A nanobody against an ADP-ribosyl-(dinitrogen reductase) hydrolase

The starting design is a 122-residue nanobody that lays its third binding loop, CDR3, along a strand of the target and rests its framework against a neighboring helix. The target is an ADP-ribosyl-(dinitrogen reductase) hydrolase from Xanthomonadales, or possibly one domain of it. All structures and binding outcomes here come from computation, not from measurement.

Target sequence: MDNIKISKATLDKLKSKHDLTEKDVFEAIANRSGHLLRDTREKHRTDPPTMWFVAYTNHRRLIKVCVMQRDDGIHVKTAYDANETEIIIYRVHGKPTDF

Starting nanobody sequence: QVQLVESGGGSVQPGGSLRLSCVVSGYTDRILMMGWFRQVPGKGLEWVSGIDRKSGDTYYADSVKGRFTISQDNAKNTVYLQMNSLKPEDTAMYYCAAVIDEPELGEITLYWGKGTQVTVSS

A model of the two together, with the target as the first chain:
């Protein structure tokens, strides 16, 4: 399995802007039941591409997690509470089994 | 540099018990959380259980609550998963994981073990 990495700068933003901790992010990664989807928005195009998914934390908070796959592991770029549109898109294309 | 080594897997009949162990080496003074995941072939990972290193708080997936118990021995850098009342649906590869603070890299990293197989069948 690939290692999962989160920079301290990313964690600081998650805490200050979204009230999320590293525990919440790792729980969502562990609880992921759907596919990773590519972020195809032009302003977010990267190499390697950013991927995203929606999953629950262990306290039933539904969050979107954005990751970038690299040769040293999977890097978490951001996470926040998923909005209704993101949940609908993810249900259709990500095909999760628990929402 | 960080290594996680699982042991204790095997074959058991339904209703039986197994105890998994995971020994962590490297950066052990920086462990924030440890836990267990499992994977059935052809399916995604499923989180099973976790333990906060400092507080000792334990967490369980609904599917294992009341049957599995996670514990730790911090002096030995070991986490355990006691699995009781095993069912055929518990058959999976079980992976140990550790969340480690790496301040020199400015990162927090989740490391995985190589897994230990648990098979529950008649």
């Amino acid at each position: 399995m690939d290692n999962i990495k989160i920079s301290k700068a990313t964690l600081d933003k998650l805490k200050s802007k979204h009230d999320l901790t590293e525990k919440d992010v790792f729980e969502a990664i562990a609880n992921r039941s759907g596919h990773l989807l590519r972020d195809t928005r032009e302003k977010h195009r990267t190499d390697p591409p950013t991927m995203w998914f929606v999953a629950y934390t262990n306290h039933r908070r539904l969050i979107k997690v954005c990751v970038m796959q690299r040769d040293d592991g999977i890097h978490v770029k951001t996470a926040y509470d998923a909005n209704e549109t993101e949940i609908i898109i993810y249900r259709v294309h990500g095909k999760p089994t628990d929402f | 540099q960080v290594q996680l080594v699982e042991s204790g897997g095997g074959s058991v009949q339904p209703g039986g018990s197994l105890r998994l162990s995971c020994v962590v080496s490297g950066y052990t003074d920086r462990i924030l959380m440890m836990g267990w995941f499992r994977q059935v072939p052809g399916k995604g990972l499923e989180w099973v259980s976790g333990i906060d290193r400092k507080s000792g708080d334990t967490y369980y997936a609904d599917s294992v609550k009341g049957r599995f118990t996670i514990s730790q021995d911090n002096a030995k850098n070991t986490v355990y998963l006691q699995m009781n009342s095993l069912k055929p649906e518990d058959t999976a590869m079980y992976y140990c994981a550790a969340v480690i603070d790496e301040p020199e890299l400015g990162e927090i990293t989740l490391y995985w073990g190589k897994g230990t197989q648990v098979t529950v069948s008649s």

Residues are numbered sequentially along each chain, without an antibody numbering scheme. The nanobody's Gly106, Ile108 and Leu110 form backbone hydrogen bonds with the target's Lys8, Ile6 and Ile4, respectively. Its Val99, Ile108 and Leu110 gather around the target's Phe26, while framework residues cover the target's Met1 and Ala30. Every mutation is made in the nanobody, and each mutant is compared with the template, the best design so far.

The first mutant changes Glu107 to Pro in CDR3. The glutamate lies against the target's Lys5 and Ile6 and forms a salt bridge with Lys5. Modelling suggests much poorer binding, and no reliable pose emerges. Proline restricts the backbone, and probably distorts a stretch that must pair with the target's strand.

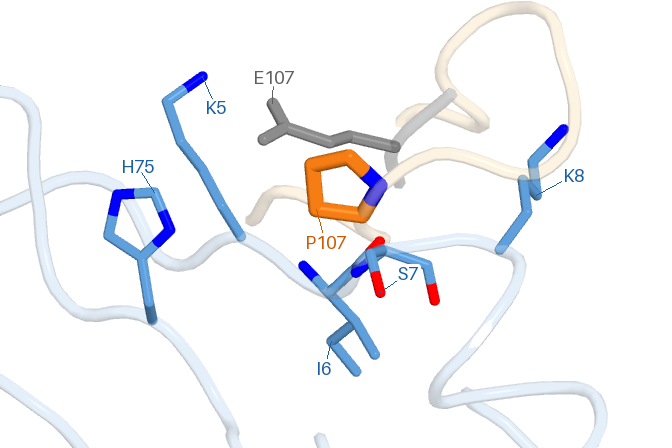
Glu107 to Pro, overlaid on the template's pose near target Lys5, Ile6 and Ser7, with the old side chain gray, the new one orange and target residues blue. Throughout, dashed lines are the polar contacts of just the one model drawn; a bond that most other predictions lack is treated as absent in the text.

Ile108 to Ala shortens a side chain that touches the target's Lys8, Leu11, Glu22 and Phe26. Predicted binding after this mutation is greatly reduced, with no dependable pose. A methyl group is likely too small to fill the space beside Leu11 and Phe26.

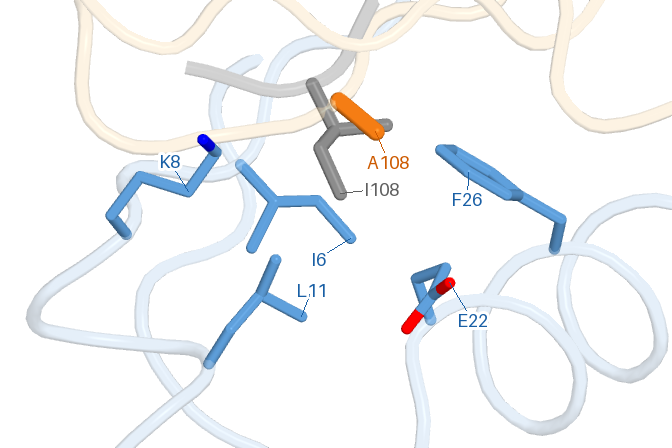
Ile108 to Ala, overlaid on the template's pose among target Lys8, Leu11, Glu22 and Phe26.

Asp52 to Glu and Arg53 to Trp come together in CDR2. The aspartate grazes the target's Lys23, and the arginine has no lasting contact. With these mutations, affinity is predicted to increase, and the mutant becomes the template. Neither new residue touches the target steadily. Elsewhere, framework Leu45 gains the target's Ala30 and Thr109 loses its Asn3, but these shifts do not explain the gain.

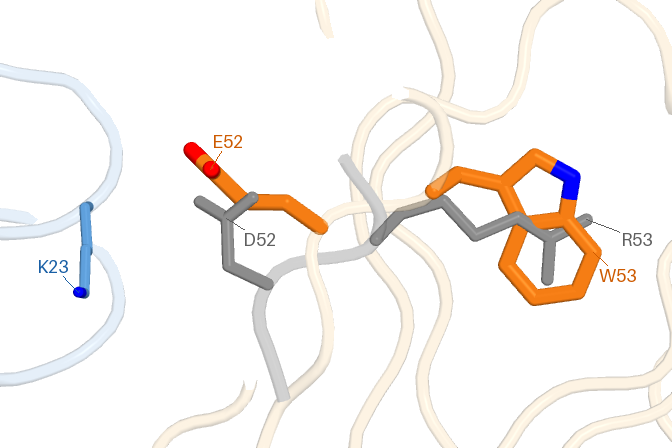
Asp52 to Glu and Arg53 to Trp, shown with target Lys23.

Leu110 to Ile is paired with Tyr111 to Arg. The leucine sits against the target's Ile4 and Phe26, the tyrosine against its Asn3. The computed outcome is a strongly destabilized complex with no trustworthy pose, and the template stays. Altered branching at 110 or a positive charge at 111 could be responsible.

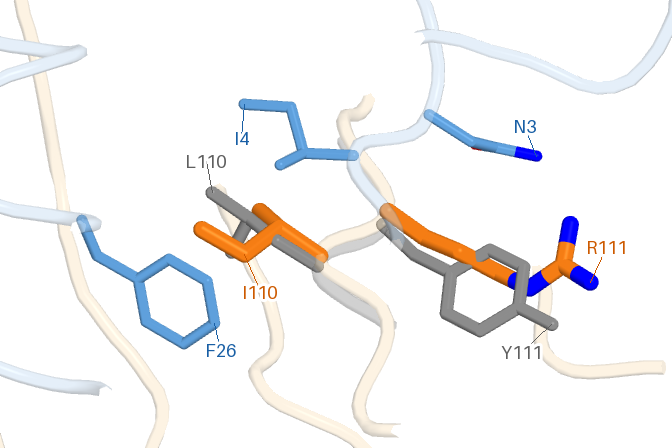
Leu110 to Ile and Tyr111 to Arg, with target Asn3, Ile4 and Phe26.

Tyr111 to Ser, on its own, removes the ring that rests on the target's Asn3. The prediction points to poorer binding. Serine hydrogen-bonds to Asn3, and Thr109 regains contact with that residue, but these apparently do not replace tyrosine's broad surface.

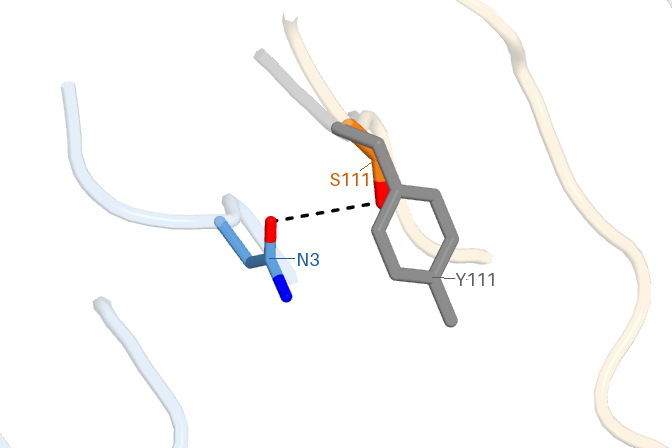
Tyr111 to Ser beside target Asn3.

Tyr59 to Leu, in CDR2, accompanies Tyr111 to Lys. In the template, Tyr59 only brushes the target's Lys23, and Tyr111 covers its Asn3. Binding is tentatively predicted to be reduced. Leu59 now lies against Lys23, whereas Lys111 hardly reaches Asn3. Lost coverage of Asn3 would fit the serine result, though either mutation may contribute.

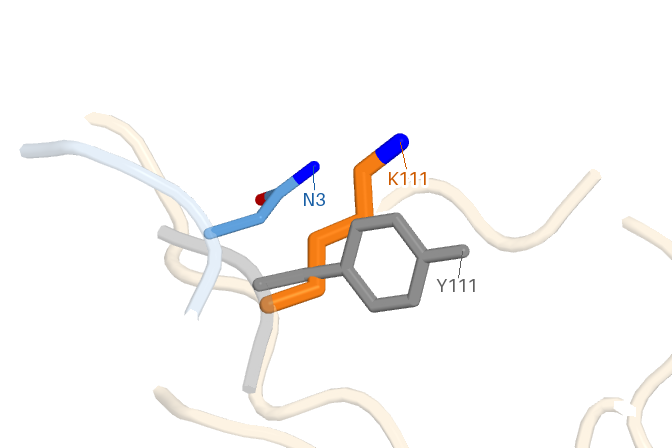
Tyr111 to Lys beside target Asn3.

Ile108 to Thr is combined with Tyr111 to Phe. Here the isoleucine contacts the target's Lys8, Leu11 and Phe26, and the tyrosine its Asn3. Affinity is expected to fall sharply, and the model finds no convincing pose. Threonine plausibly brings a hydroxyl into a nonpolar site, but the loss of tyrosine's hydroxyl may also count.

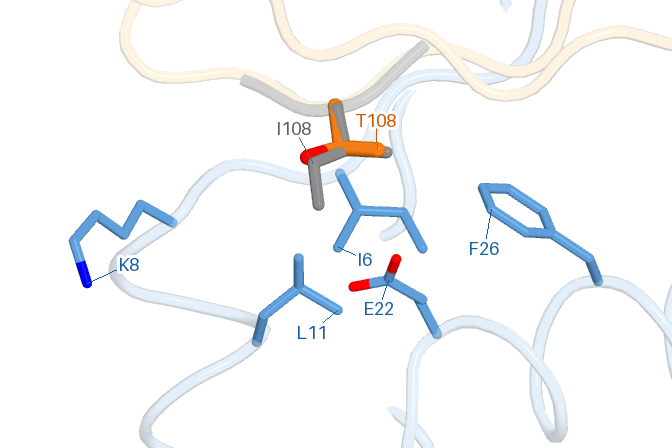
Ile108 to Thr among target Ile6, Lys8, Leu11, Glu22 and Phe26.

Thr109 to Tyr comes with Tyr111 to Leu. The threonine touches and hydrogen-bonds to the target's Lys5, next to the contact between Tyr111 and the target's Asn3. The pair is predicted to destabilize the complex severely, leaving the pose uncertain. Losing a β-branched, strand-favoring residue at 109 may matter, as may losing the ring at 111.

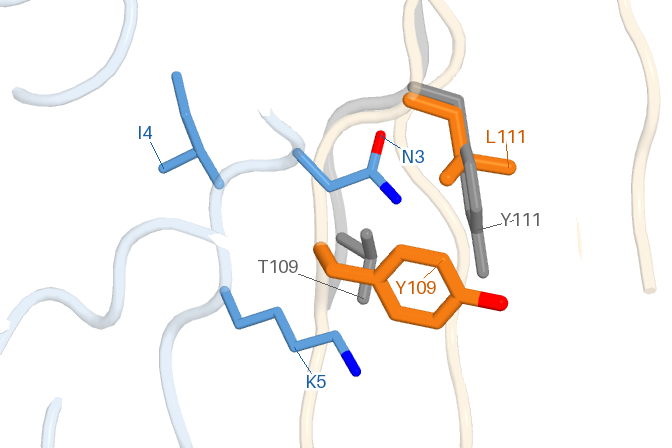
Thr109 to Tyr and Tyr111 to Leu along target Asn3, Ile4 and Lys5.

Leu110 to Gly deletes the side chain that meets the target's Ile4 and Phe26. The calculation suggests weaker binding. The backbone hydrogen bond to Ile4 survives and Glu52 gains a salt bridge to the target's Lys23, but the packing at 110 is gone. Strand pairing alone seems insufficient here.

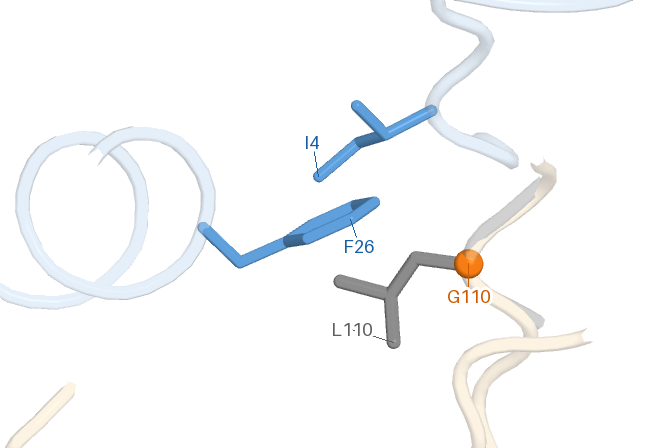
Leu110 to Gly near target Ile4 and Phe26.

Glu107 to Tyr replaces a residue that runs along the target's Lys5, Ile6 and Ser7 and is salt-bridged to Lys5. Predicted binding improves, and this mutant is the new template. Tyrosine keeps all three neighbors and adds the target's His75. Lys5 loses its salt bridges to the nanobody's residues 102 and 107 and its hydrogen bond to Thr109, while Glu52 pairs with the target's Lys23. A broad ring on a strand-compatible backbone appears to be worth more here than charge.

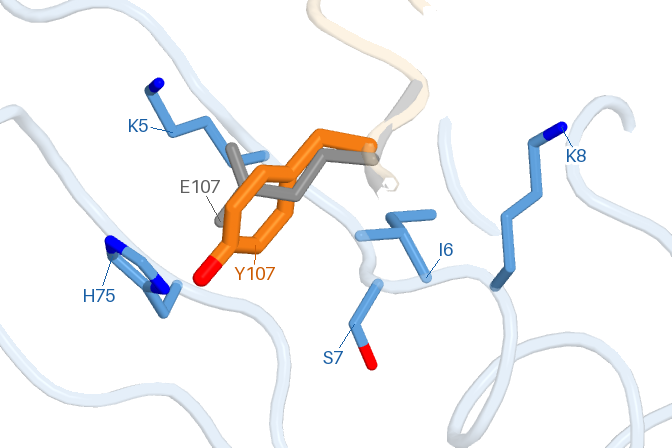
Glu107 to Tyr, with target Lys5, Ile6, Ser7 and His75.

Tyr59 to Trp is made together with Ile108 to Val. Tyr59 now touches and hydrogen-bonds to the target's Lys23, and Ile108 contacts its Lys8, Leu11, Glu22 and Phe26. Affinity is expected to rise, and both mutations enter the template. Trp59 spans the target's Lys23 and Asn58. Val108 gives up Lys8 and Glu22 but keeps Leu11, Phe26 and the backbone bond to Ile6. Either could supply the gain, though valine seemingly preserves the nonpolar bulk that alanine and threonine lack.

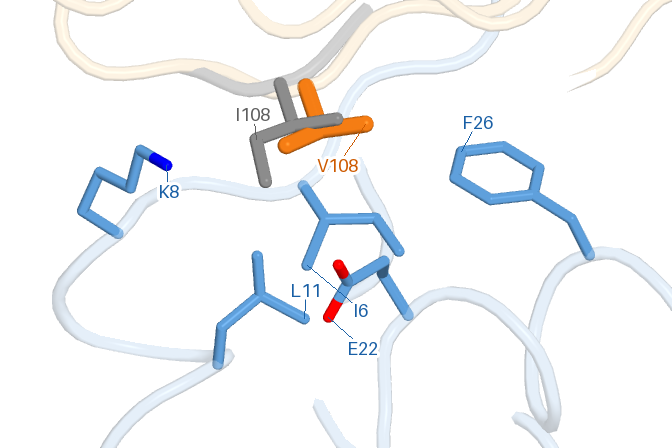
Ile108 to Val among target Ile6, Lys8, Leu11, Glu22 and Phe26.

Leu32 to Glu, in CDR1, is joined by Leu110 to Tyr. Leu32 skims the target's Glu22, and Leu110 leans on its Phe26. The modelled complex is greatly destabilized and has no settled pose. Repulsion between the two glutamates and crowding by the tyrosine are both plausible causes.

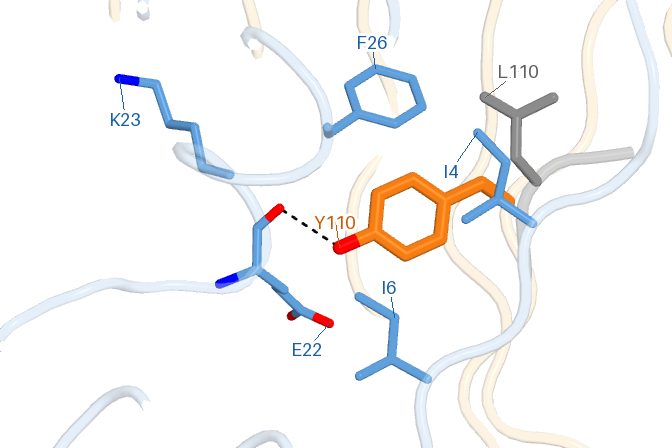
Leu110 to Tyr, with target Ile4, Ile6, Glu22, Lys23 and Phe26.

Thr109 to Ile alters a residue that touches the target's Asn3 and Lys5 but no longer hydrogen-bonds to Lys5. Modelling suggests better binding, and the template takes up the mutation. The contact partners are unchanged. Isoleucine probably helps by keeping threonine's β-branch while offering more nonpolar surface to the lysine's hydrocarbon chain.

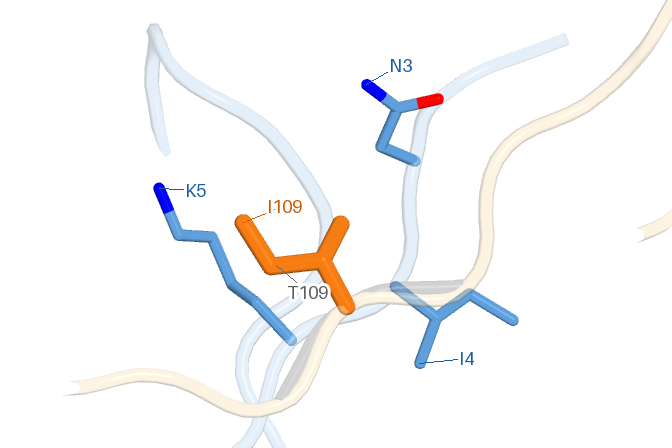
Thr109 to Ile along target Asn3, Ile4 and Lys5.

Tyr111 to Asp puts a short acidic group in place of the ring on the target's Asn3. Binding is predicted to be much reduced. Aspartate still touches Asn3, and small contact shifts elsewhere offer no clear explanation. The lost ring and the cost of partly burying a charge may both contribute.

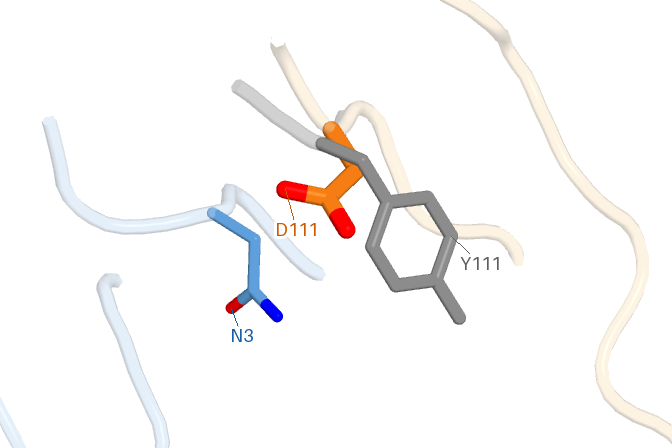
Tyr111 to Asp beside target Asn3.

Leu110 to Ile, now alone, reshapes a side chain that contacts the target's Phe26. The model expects affinity to decrease. Isoleucine keeps the backbone bond and touches both Ile4 and Phe26 of the target, but the nanobody's Val108 trades Phe26 for Glu22. Branching closer to the backbone may disturb the shared fit around Phe26.

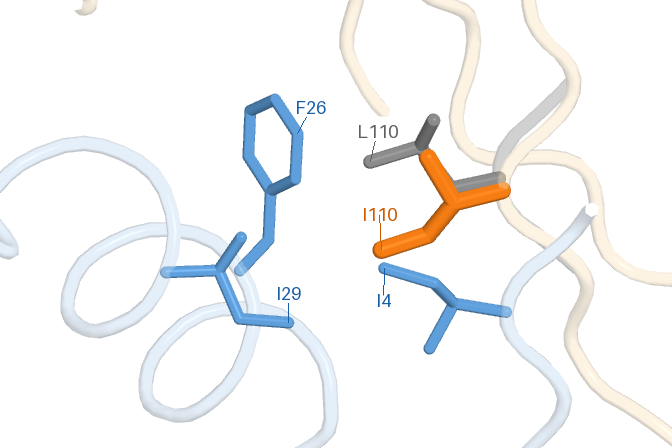
Leu110 to Ile near target Ile4, Phe26 and Ile29.

Val99 to Phe enlarges another CDR3 residue resting on the target's Phe26. The predicted outcome is a less stable complex, so the template stands. The ring reaches the target's Ile6 and Glu22 as well as Phe26, yet Val108 again loses Phe26. The extra bulk likely displaces a useful neighbor.

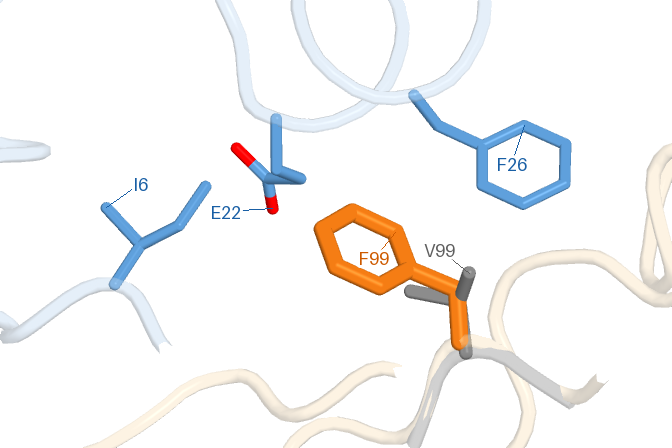
Val99 to Phe, with target Ile6, Glu22 and Phe26.

The best design overall carries Asp52 to Glu, Arg53 to Trp, Tyr59 to Trp, Glu107 to Tyr, Ile108 to Val and Thr109 to Ile. It is predicted to bind far better than the starting design, with a confidently modelled interface.

Final nanobody sequence: QVQLVESGGGSVQPGGSLRLSCVVSGYTDRILMMGWFRQVPGKGLEWVSGIEWKSGDTWYADSVKGRFTISQDNAKNTVYLQMNSLKPEDTAMYYCAAVIDEPELGYVILYWGKGTQVTVSS

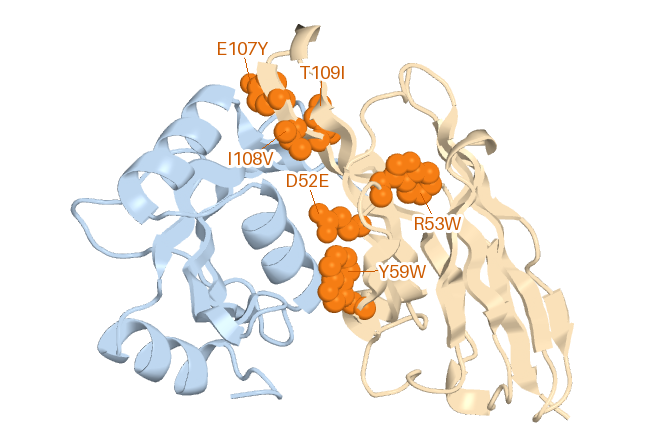
The final complex, with the target pale blue, the nanobody pale orange and side chains that differ from the start as orange spheres.

For this target, the predictions favor a CDR3 that pairs through its backbone at positions 106, 108 and 110 with the target's Lys8, Ile6 and Ile4. Around the target's Phe26 they favor medium-sized aliphatic residues: valine at 99, valine or isoleucine at 108, and leucine at 110. Along the target's strand they favor tyrosine at 107, reaching His75, isoleucine at 109, over Asn3 and Lys5, and tyrosine at 111, on Asn3. The nanobody's Glu52 and Trp59 meet the target's Lys23, though neither is tested alone. Its Asp101 salt bridge to the target's Lys8 and the framework contacts with Met1 and Ala30 are present in the final design but untested. The predictions argue against proline at 107, shrinking 108 to alanine or 110 to glycine, added bulk or altered branching at 99 and 110, and small or charged replacements for Tyr111.